Side-chain replacements in a minibinder against a dihydroneopterin aldolase/epimerase domain

The target is a dihydroneopterin aldolase/epimerase domain-containing protein from Alphaproteobacteria, possibly represented here by a single domain.

Target sequence: MSAAPSTVSIAMRGVELNVRIGEHAWEKIEAQRLHLELTLQFGFHAYNERHGSYVNYDPLRVFLKALEERPHTERIETLARDILFACFELTPAERVELSISKPDIFPEMQGVGLRYDVTRSDFGA

Its site is largely helical, a nonpolar patch bordered by charged side chains. The binder is an 88-residue helical miniprotein.

Starting binder sequence: SYRELFRRMKKLIDKVEDELLYQYAYLILAIFYVTGDERMEDALVELLREGEGGKMTDEEMKKLVRRYAKEVGLSEEEFEKLLKTAKQ

Predicted complex (target, then binder):
């Protein structure tokens, strides 16, 4: 137990975007709501003394919002991989948890989506 | 490739120390993230060259980035949205 490395996480919760996404013809007509949650994980000792923080998340914030301006993407997996790519390129996170869902897709449920829990090493493999 | 160009641009941005220049450099990278258009690397190189040593004002940097955004197919509305987000 005491041998496990300590970590710090930065959470970006409740991210709502209007994105051109989906494979169905009716999804290609207009943007739909997309719900995102991100958790970026760092080693406890990765604190950056020069910045007074583990990460500057402002660039990532801009990139997430920028997804609203992307041309239509058919598969949610493609968008998710691009988000993970941005997370690992824009931050020093060693692990990223991403939840991405379409809350408006079907009336009988709160949404359909994917959840990733991916290390920098596995993403880069 | 797209990812290779992204990484190359990011490395250039990592060397920037001026806060205003850094902000606009990241806006350029965000536009590349959206459009995939290689001309955004030209935008970044021009920004960094012309803005070196505090030589460019906010308005001059904005005008440069707006010009390239238009070239790569961003509408004025789309550009202003990204700019507003980047400036918060």
């Amino acid at each position: 137990m005491s041998a496990a490395p300590s970590t710090v996480s930065i959470a970006m919760r409740g991210v709502e975007l209007n994105v051109r996404i989906g494979e169905h013809a009716w999804e290609k007509i207009e943007a739909q709501r997309l719900h995102l949650e991100l958790t970026l994980q760092f080693g406890f000792h990765a604190y950056n003394e020069r910045h007074g923080s583990y990460v500057n998340y402002d660039p990532l914030r801009v990139f997430l919002k920028a997804l609203e301006e992307r041309p239509h993407t058919e598969r949610i997996e493609t968008l998710a991989r691009d988000i993970l790519f941005a997370c690992f390129e824009l931050t020093p996170a060693e692990r990223v948890e991403l939840s991405i869902s379409k809350p408006d897709i079907f009336p009988e449920m709160q949404g359909v989506g994917l959840r990733y829990d991916v290390t920098r090493s596995d993403f880069g493999a | 490739s797209y990812r290779e160009l992204f990484r190359r641009m990011k490395k250039l941005i990592d060397k920037v120390e001026d806060e205003l220049l850094y902000q606009y450099a990241y806006l350029i990278l965000a536009i590349f993230y959206v459009t995939g258009d290689e001309r955004m690397e030209d935008a970044l190189v021009e920004l960094l060259r012309e803005g070196e040593g505090g030589k460019m004002t906010d308005e001059e940097m904005k005008k440069l980035v707006r010009r390239y955004a238009k070239e790569v197919g961003l509408s004025e509305e789309e550009f202003e949205k990204l700019l507003k987000t980047a400036k918060q």

On the target, P59, V62, F63, A66, F85, A86 and L90 form the patch, while R61, K65, E69, R70 and E89 supply the charges. The binder meets them mainly with helices 1, 2 and 5. All structures here are computed models, and all effects on binding are predicted from them rather than measured. Each step is compared with the baseline, the best design up to that point.

Step 1. F6→I/L82→K ranks far lower than the starting design. In helix 1, F6 lies against target F63, F85, E89 and L90, whereas isoleucine reaches only F85 and L90. In helix 5, lysine trades the packing of L82 on target A66 and E69 for a salt bridge to E69, and the whole binder shifts. Lost nonpolar contact is a likely cause, though the two effects cannot be separated.

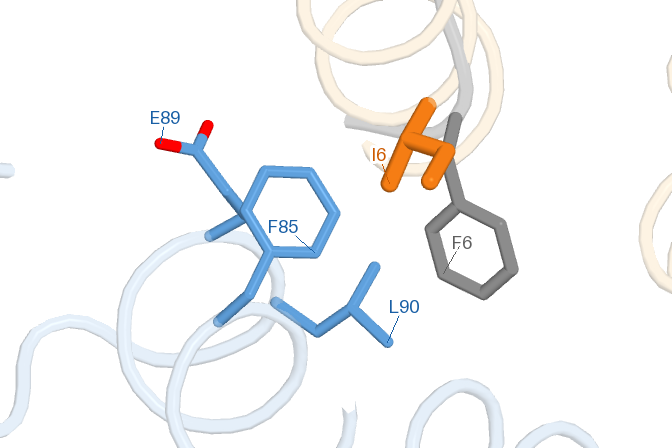
F6→I near target F85, E89 and L90, with the old binder laid onto the new pose, the old side chain gray, the new one orange and target residues blue. Dashes in these pictures mark polar contacts in a single prediction; the discussion ignores those that don't recur across predictions.

Step 2. R7→H is predicted to be neutral. The helix 1 arginine rests against target E89 and forms a salt bridge with it, while histidine offers a hydrogen bond. The charge pair appears dispensable, and the baseline stays as it is.

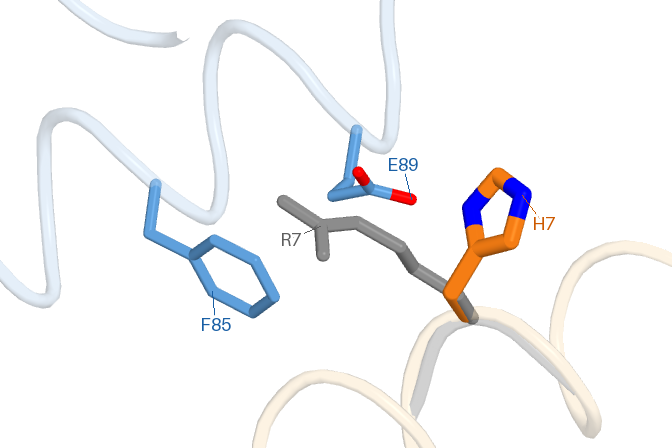
R7→H beside target F85 and E89.

Step 3. Y33→L/E78→D is predicted to be strongly deleterious. From helix 2, Y33 spans target F63, L67, D82 and A86. Leucine keeps only F63 of these, along with a backbone hydrogen bond to target R70, and binder F6, L29 and A30 all lose touch with F63. In helix 5, aspartate meets target E69 much as glutamate does, so the missing ring is the likelier, though unproven, cause.

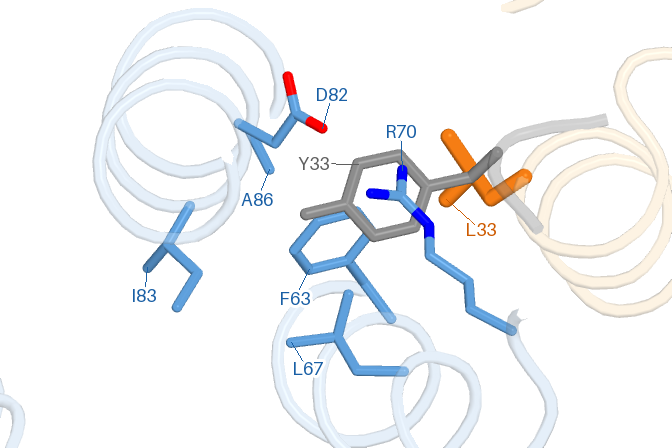
Y33→L among target F63, L67, R70, D82, I83 and A86.

Step 4. With V34→D, the design ranks far lower. The helix 2 valine sits against target A66, E69 and R70. The variant cannot be placed reliably on the target, so its contacts are unknown. The cost of stripping water from a carboxylate near E69 is one plausible explanation.

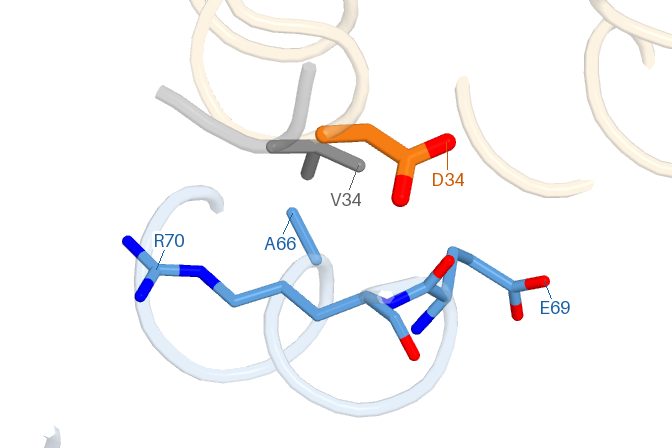
V34→D with target A66, E69 and R70.

Step 5. Q88→E leaves the ranking about level and is not kept. At the binder's C-terminus, a hydrogen bond to target R61 becomes a salt bridge, while binder K81 loses its bridges to target E68 and E69. These changes may cancel, or each may matter little.

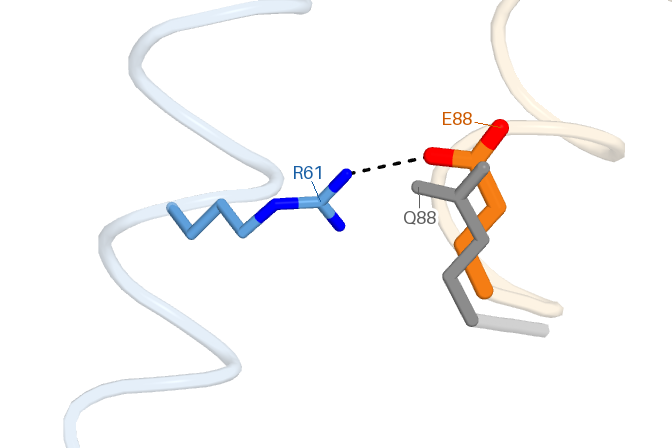
Q88→E next to target R61.

Step 6. Y33→F ranks higher and becomes the baseline. Removing the hydroxyl ends a hydrogen bond to the backbone of target D82, but the ring keeps its packing partners and adds target R70. Binder K81 again loses its salt bridges. Together with step 3, this suggests that the ring is the useful part and that the hydroxyl does not repay the cost of leaving water.

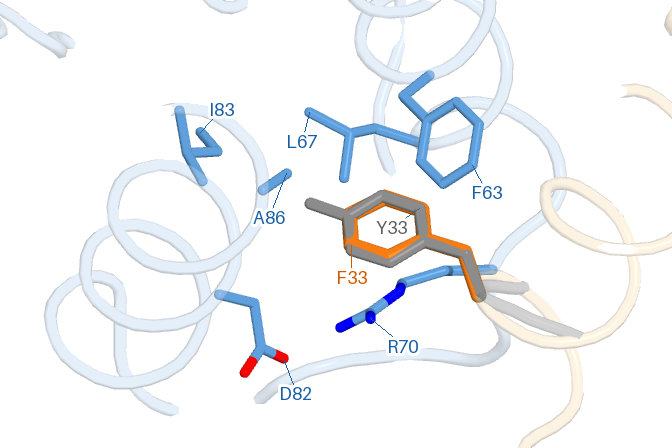
Y33→F among target F63, L67, R70, D82, I83 and A86.

Step 7. K10→V is predicted to be deleterious. The helix 1 lysine leans on target L90, whereas valine only grazes E89 and L90. Binder F33 also loses target A86. Lysine's long hydrocarbon stem may give a reach that valine lacks, and valine is generally less suited to a helix.

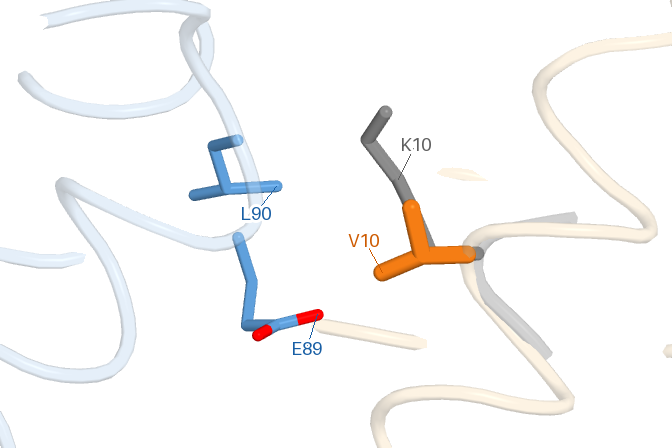
K10→V beside target E89 and L90.

Step 8. For R7→K the prediction is neutral, and arginine stays. Lysine gives up the salt bridge to target E89 but lies along F85 and E89, and binder K10 gains a hydrogen bond to the E89 backbone. As in step 2, other contacts seem able to stand in for the bridge.

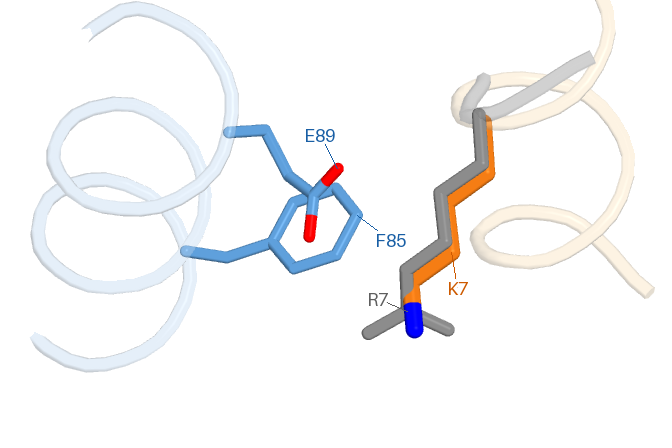
R7→K beside target F85 and E89.

Step 9. K81→Y ranks lower. The helix 5 lysine touches target E69. Tyrosine retains that contact, lies against target K65, and hydrogen-bonds to K65 and E68. Binder E78 loses a salt bridge to target R20, but the contacts do not clearly explain the decline.

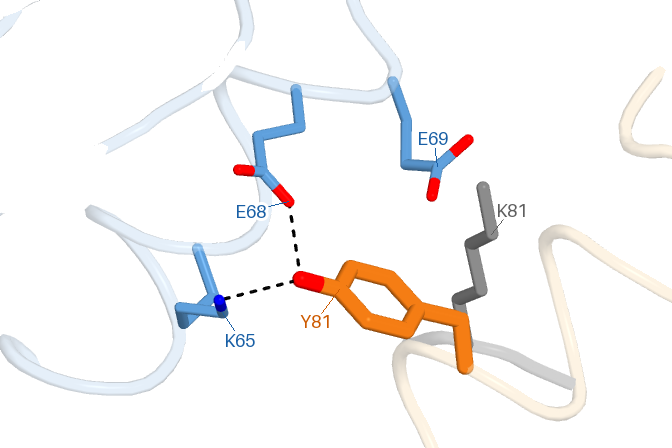
K81→Y with target K65, E68 and E69.

Step 10. E78→S is predicted to be beneficial and joins F33 in the baseline. Glutamate pairs with target R20 but also holds its negative charge close to target E69. Serine forgoes the pair and hydrogen-bonds to E69 while still resting against it. Turning a repulsion into a hydrogen bond probably outweighs the lost bridge.

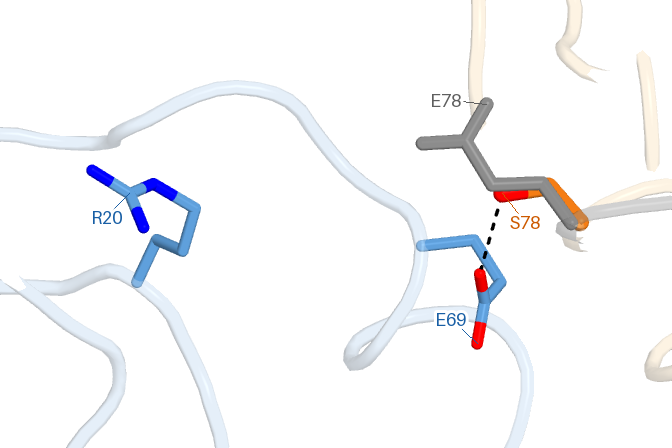
E78→S with target R20 and E69.

Step 11. L29→V ranks below the baseline. Leucine reaches from helix 2 to target F63, while valine finds no lasting partner. Binder A30 and F33 also lose target F63 and A86, respectively. The shorter side chain appears to leave the nonpolar center underfilled.

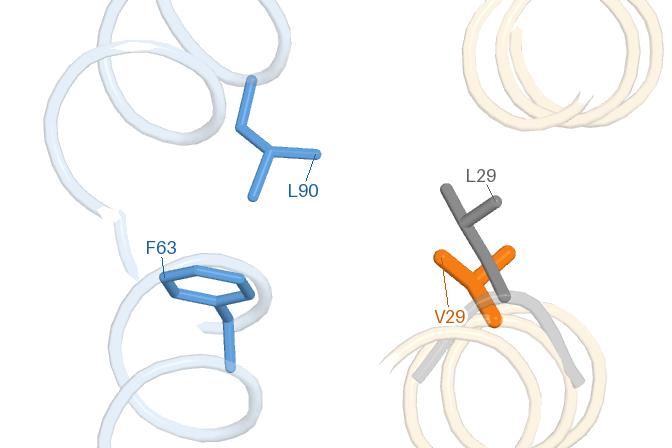
L29→V near target F63 and L90.

Step 12. L82→N ranks far lower. Leucine's packing against target A66 and E69 dwindles to a glancing contact. A new hydrogen bond from binder Y2 to target R70 and a salt bridge from binder K81 to target E69 do not compensate. Consistent with step 1, this position seems to need a nonpolar side chain.

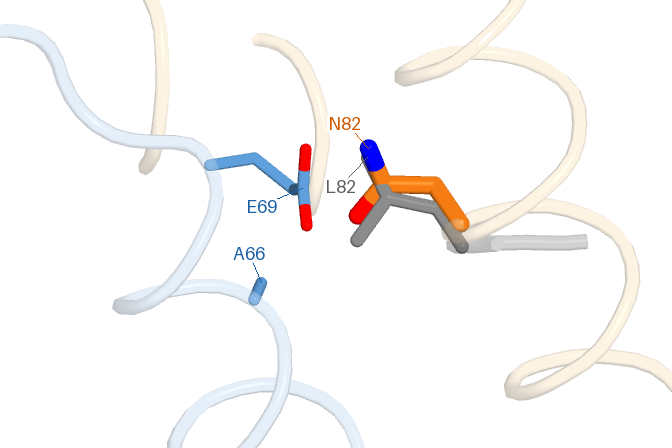
L82→N beside target A66 and E69.

Step 13. F6→L/V34→W is predicted to be strongly deleterious. Leucine retains target F85 and E89 but loses F63 and L90. Tryptophan hydrogen-bonds to the backbone of target E69 but gives up valine's contact with A66. Both replacements surrender part of the nonpolar patch, so either could be responsible.

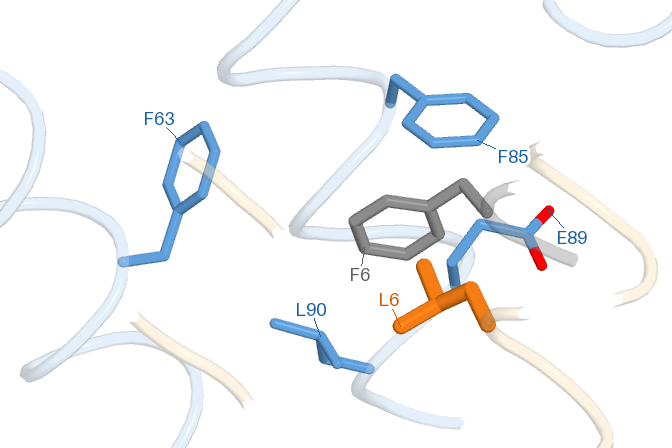
F6→L among target F63, F85, E89 and L90.

Step 14. The helix 1 pair R3→W/K10→F ranks lower. Tryptophan keeps target F85 and exchanges F123 for D82, while phenylalanine meets target L90 as lysine does. Binder Y26, A30 and F33 lose target L90, F63 and A86, respectively, so the added bulk may disturb the seating of helix 2.

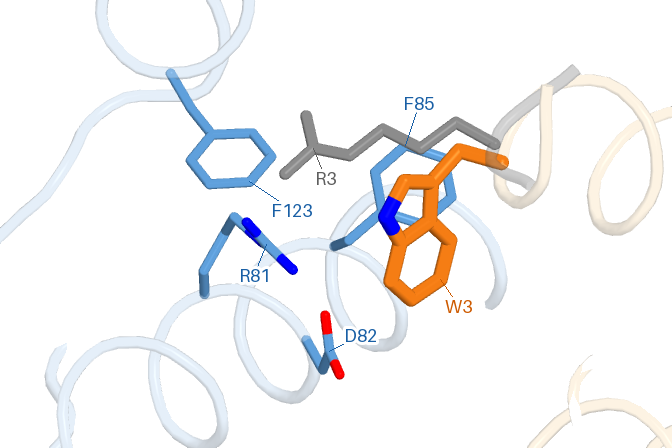
R3→W among target R81, D82, F85 and F123.

Step 15. Y26→L/L29→F ranks higher, and both helix 2 replacements enter the baseline. Position 26 keeps target P59 but releases L90, which binder F29 now contacts in place of target F63. Binder F6 gains target A86, and binder Y2 and Y22 hydrogen-bond to target R70 and N56, although some contacts lapse, including binder F33 with target L67. Moving the ring one helical turn may improve the overall fit, but neither replacement can be credited alone.

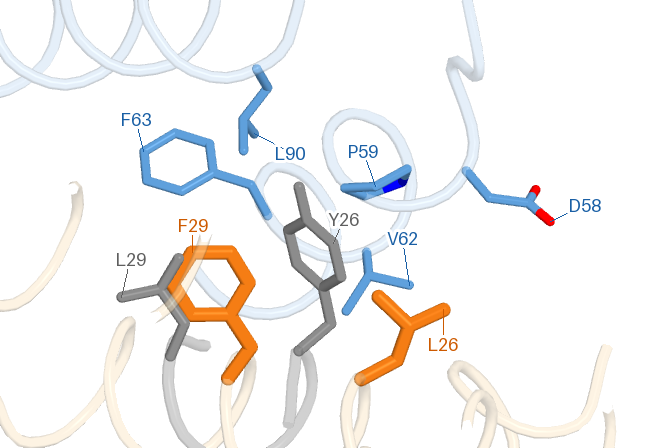
Y26→L/L29→F with target D58, P59, V62, F63 and L90.

Step 16. A30→Y is predicted to be deleterious. Alanine only brushes target V62 and A66. Tyrosine settles against V62, but its helix 2 neighbors Y22, L26 and F33 lose target N56, P59 and V62, respectively. Despite added helix 1 contacts, the large ring seems to displace more than it contributes.

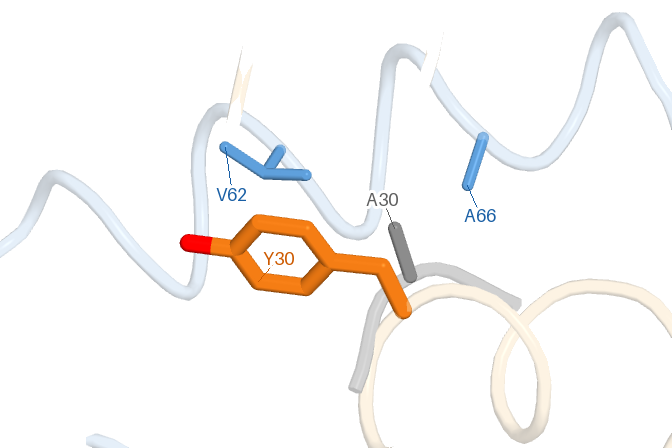
A30→Y beside target V62 and A66.

Step 17. R3→K/V34→D ranks lower. Lysine preserves the contact with target F85, and aspartate keeps target A66 and E69 while adding a salt bridge to R70. However, binder Y2, F6 and R7 lose target R70, F63 and F85, respectively. Step 4 points to the aspartate as the likely liability, even with a charged partner available.

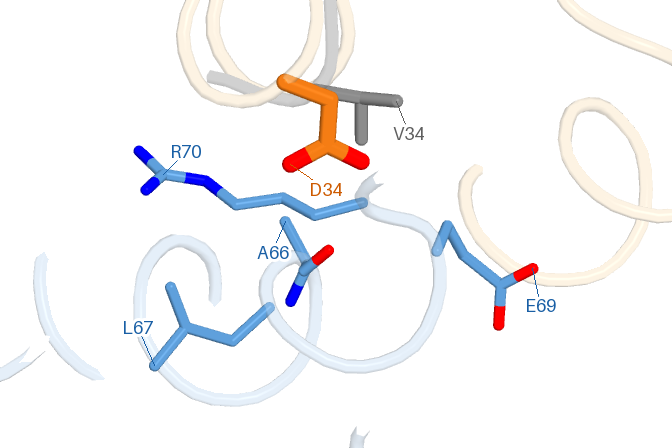
V34→D among target A66, L67, E69 and R70.

The best design is that of step 15, carrying Y26→L/L29→F/Y33→F/E78→S. It ranks far higher than the start, and its interface is predicted with confidence.

Final binder sequence: SYRELFRRMKKLIDKVEDELLYQYALLIFAIFFVTGDERMEDALVELLREGEGGKMTDEEMKKLVRRYAKEVGLSEESFEKLLKTAKQ

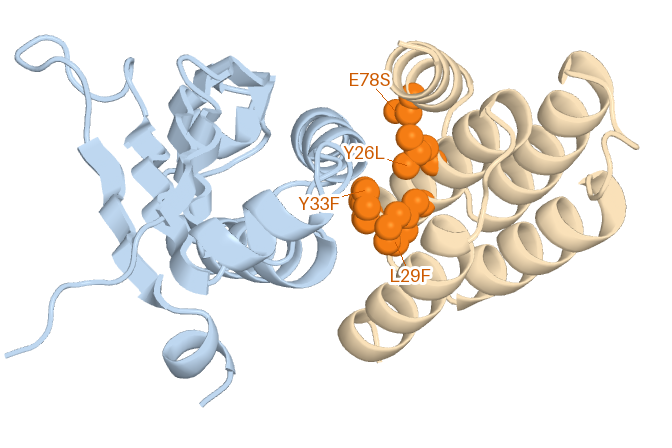
The final complex, with the target pale blue, the binder pale orange and the side chains that differ from the start as orange spheres.

The predictions favor a binder that covers the target's nonpolar patch with well-fitted hydrophobic side chains. Binder F6, F29 and F33 together cover target V62, F63, A66, F85, A86 and L90, with binder L26 on target P59 and binder V34 and L82 on target A66 and E69. At the rim, they favor a small, uncharged hydrogen-bonding residue at binder position 78, facing target E69, and lysine over the alternatives tried at binder positions 10 and 81. Positions 7 and 88 tolerate the polar alternatives tried.

The predictions disfavor a shorter side chain at binder position 10 or 29, a bulky ring at 30, an acid at 34 and a polar residue at 82. Losing the ring at 6 or 33 also looks costly, though that evidence comes from paired replacements. An added salt bridge or hydrogen bond is not expected to make up for lost nonpolar packing.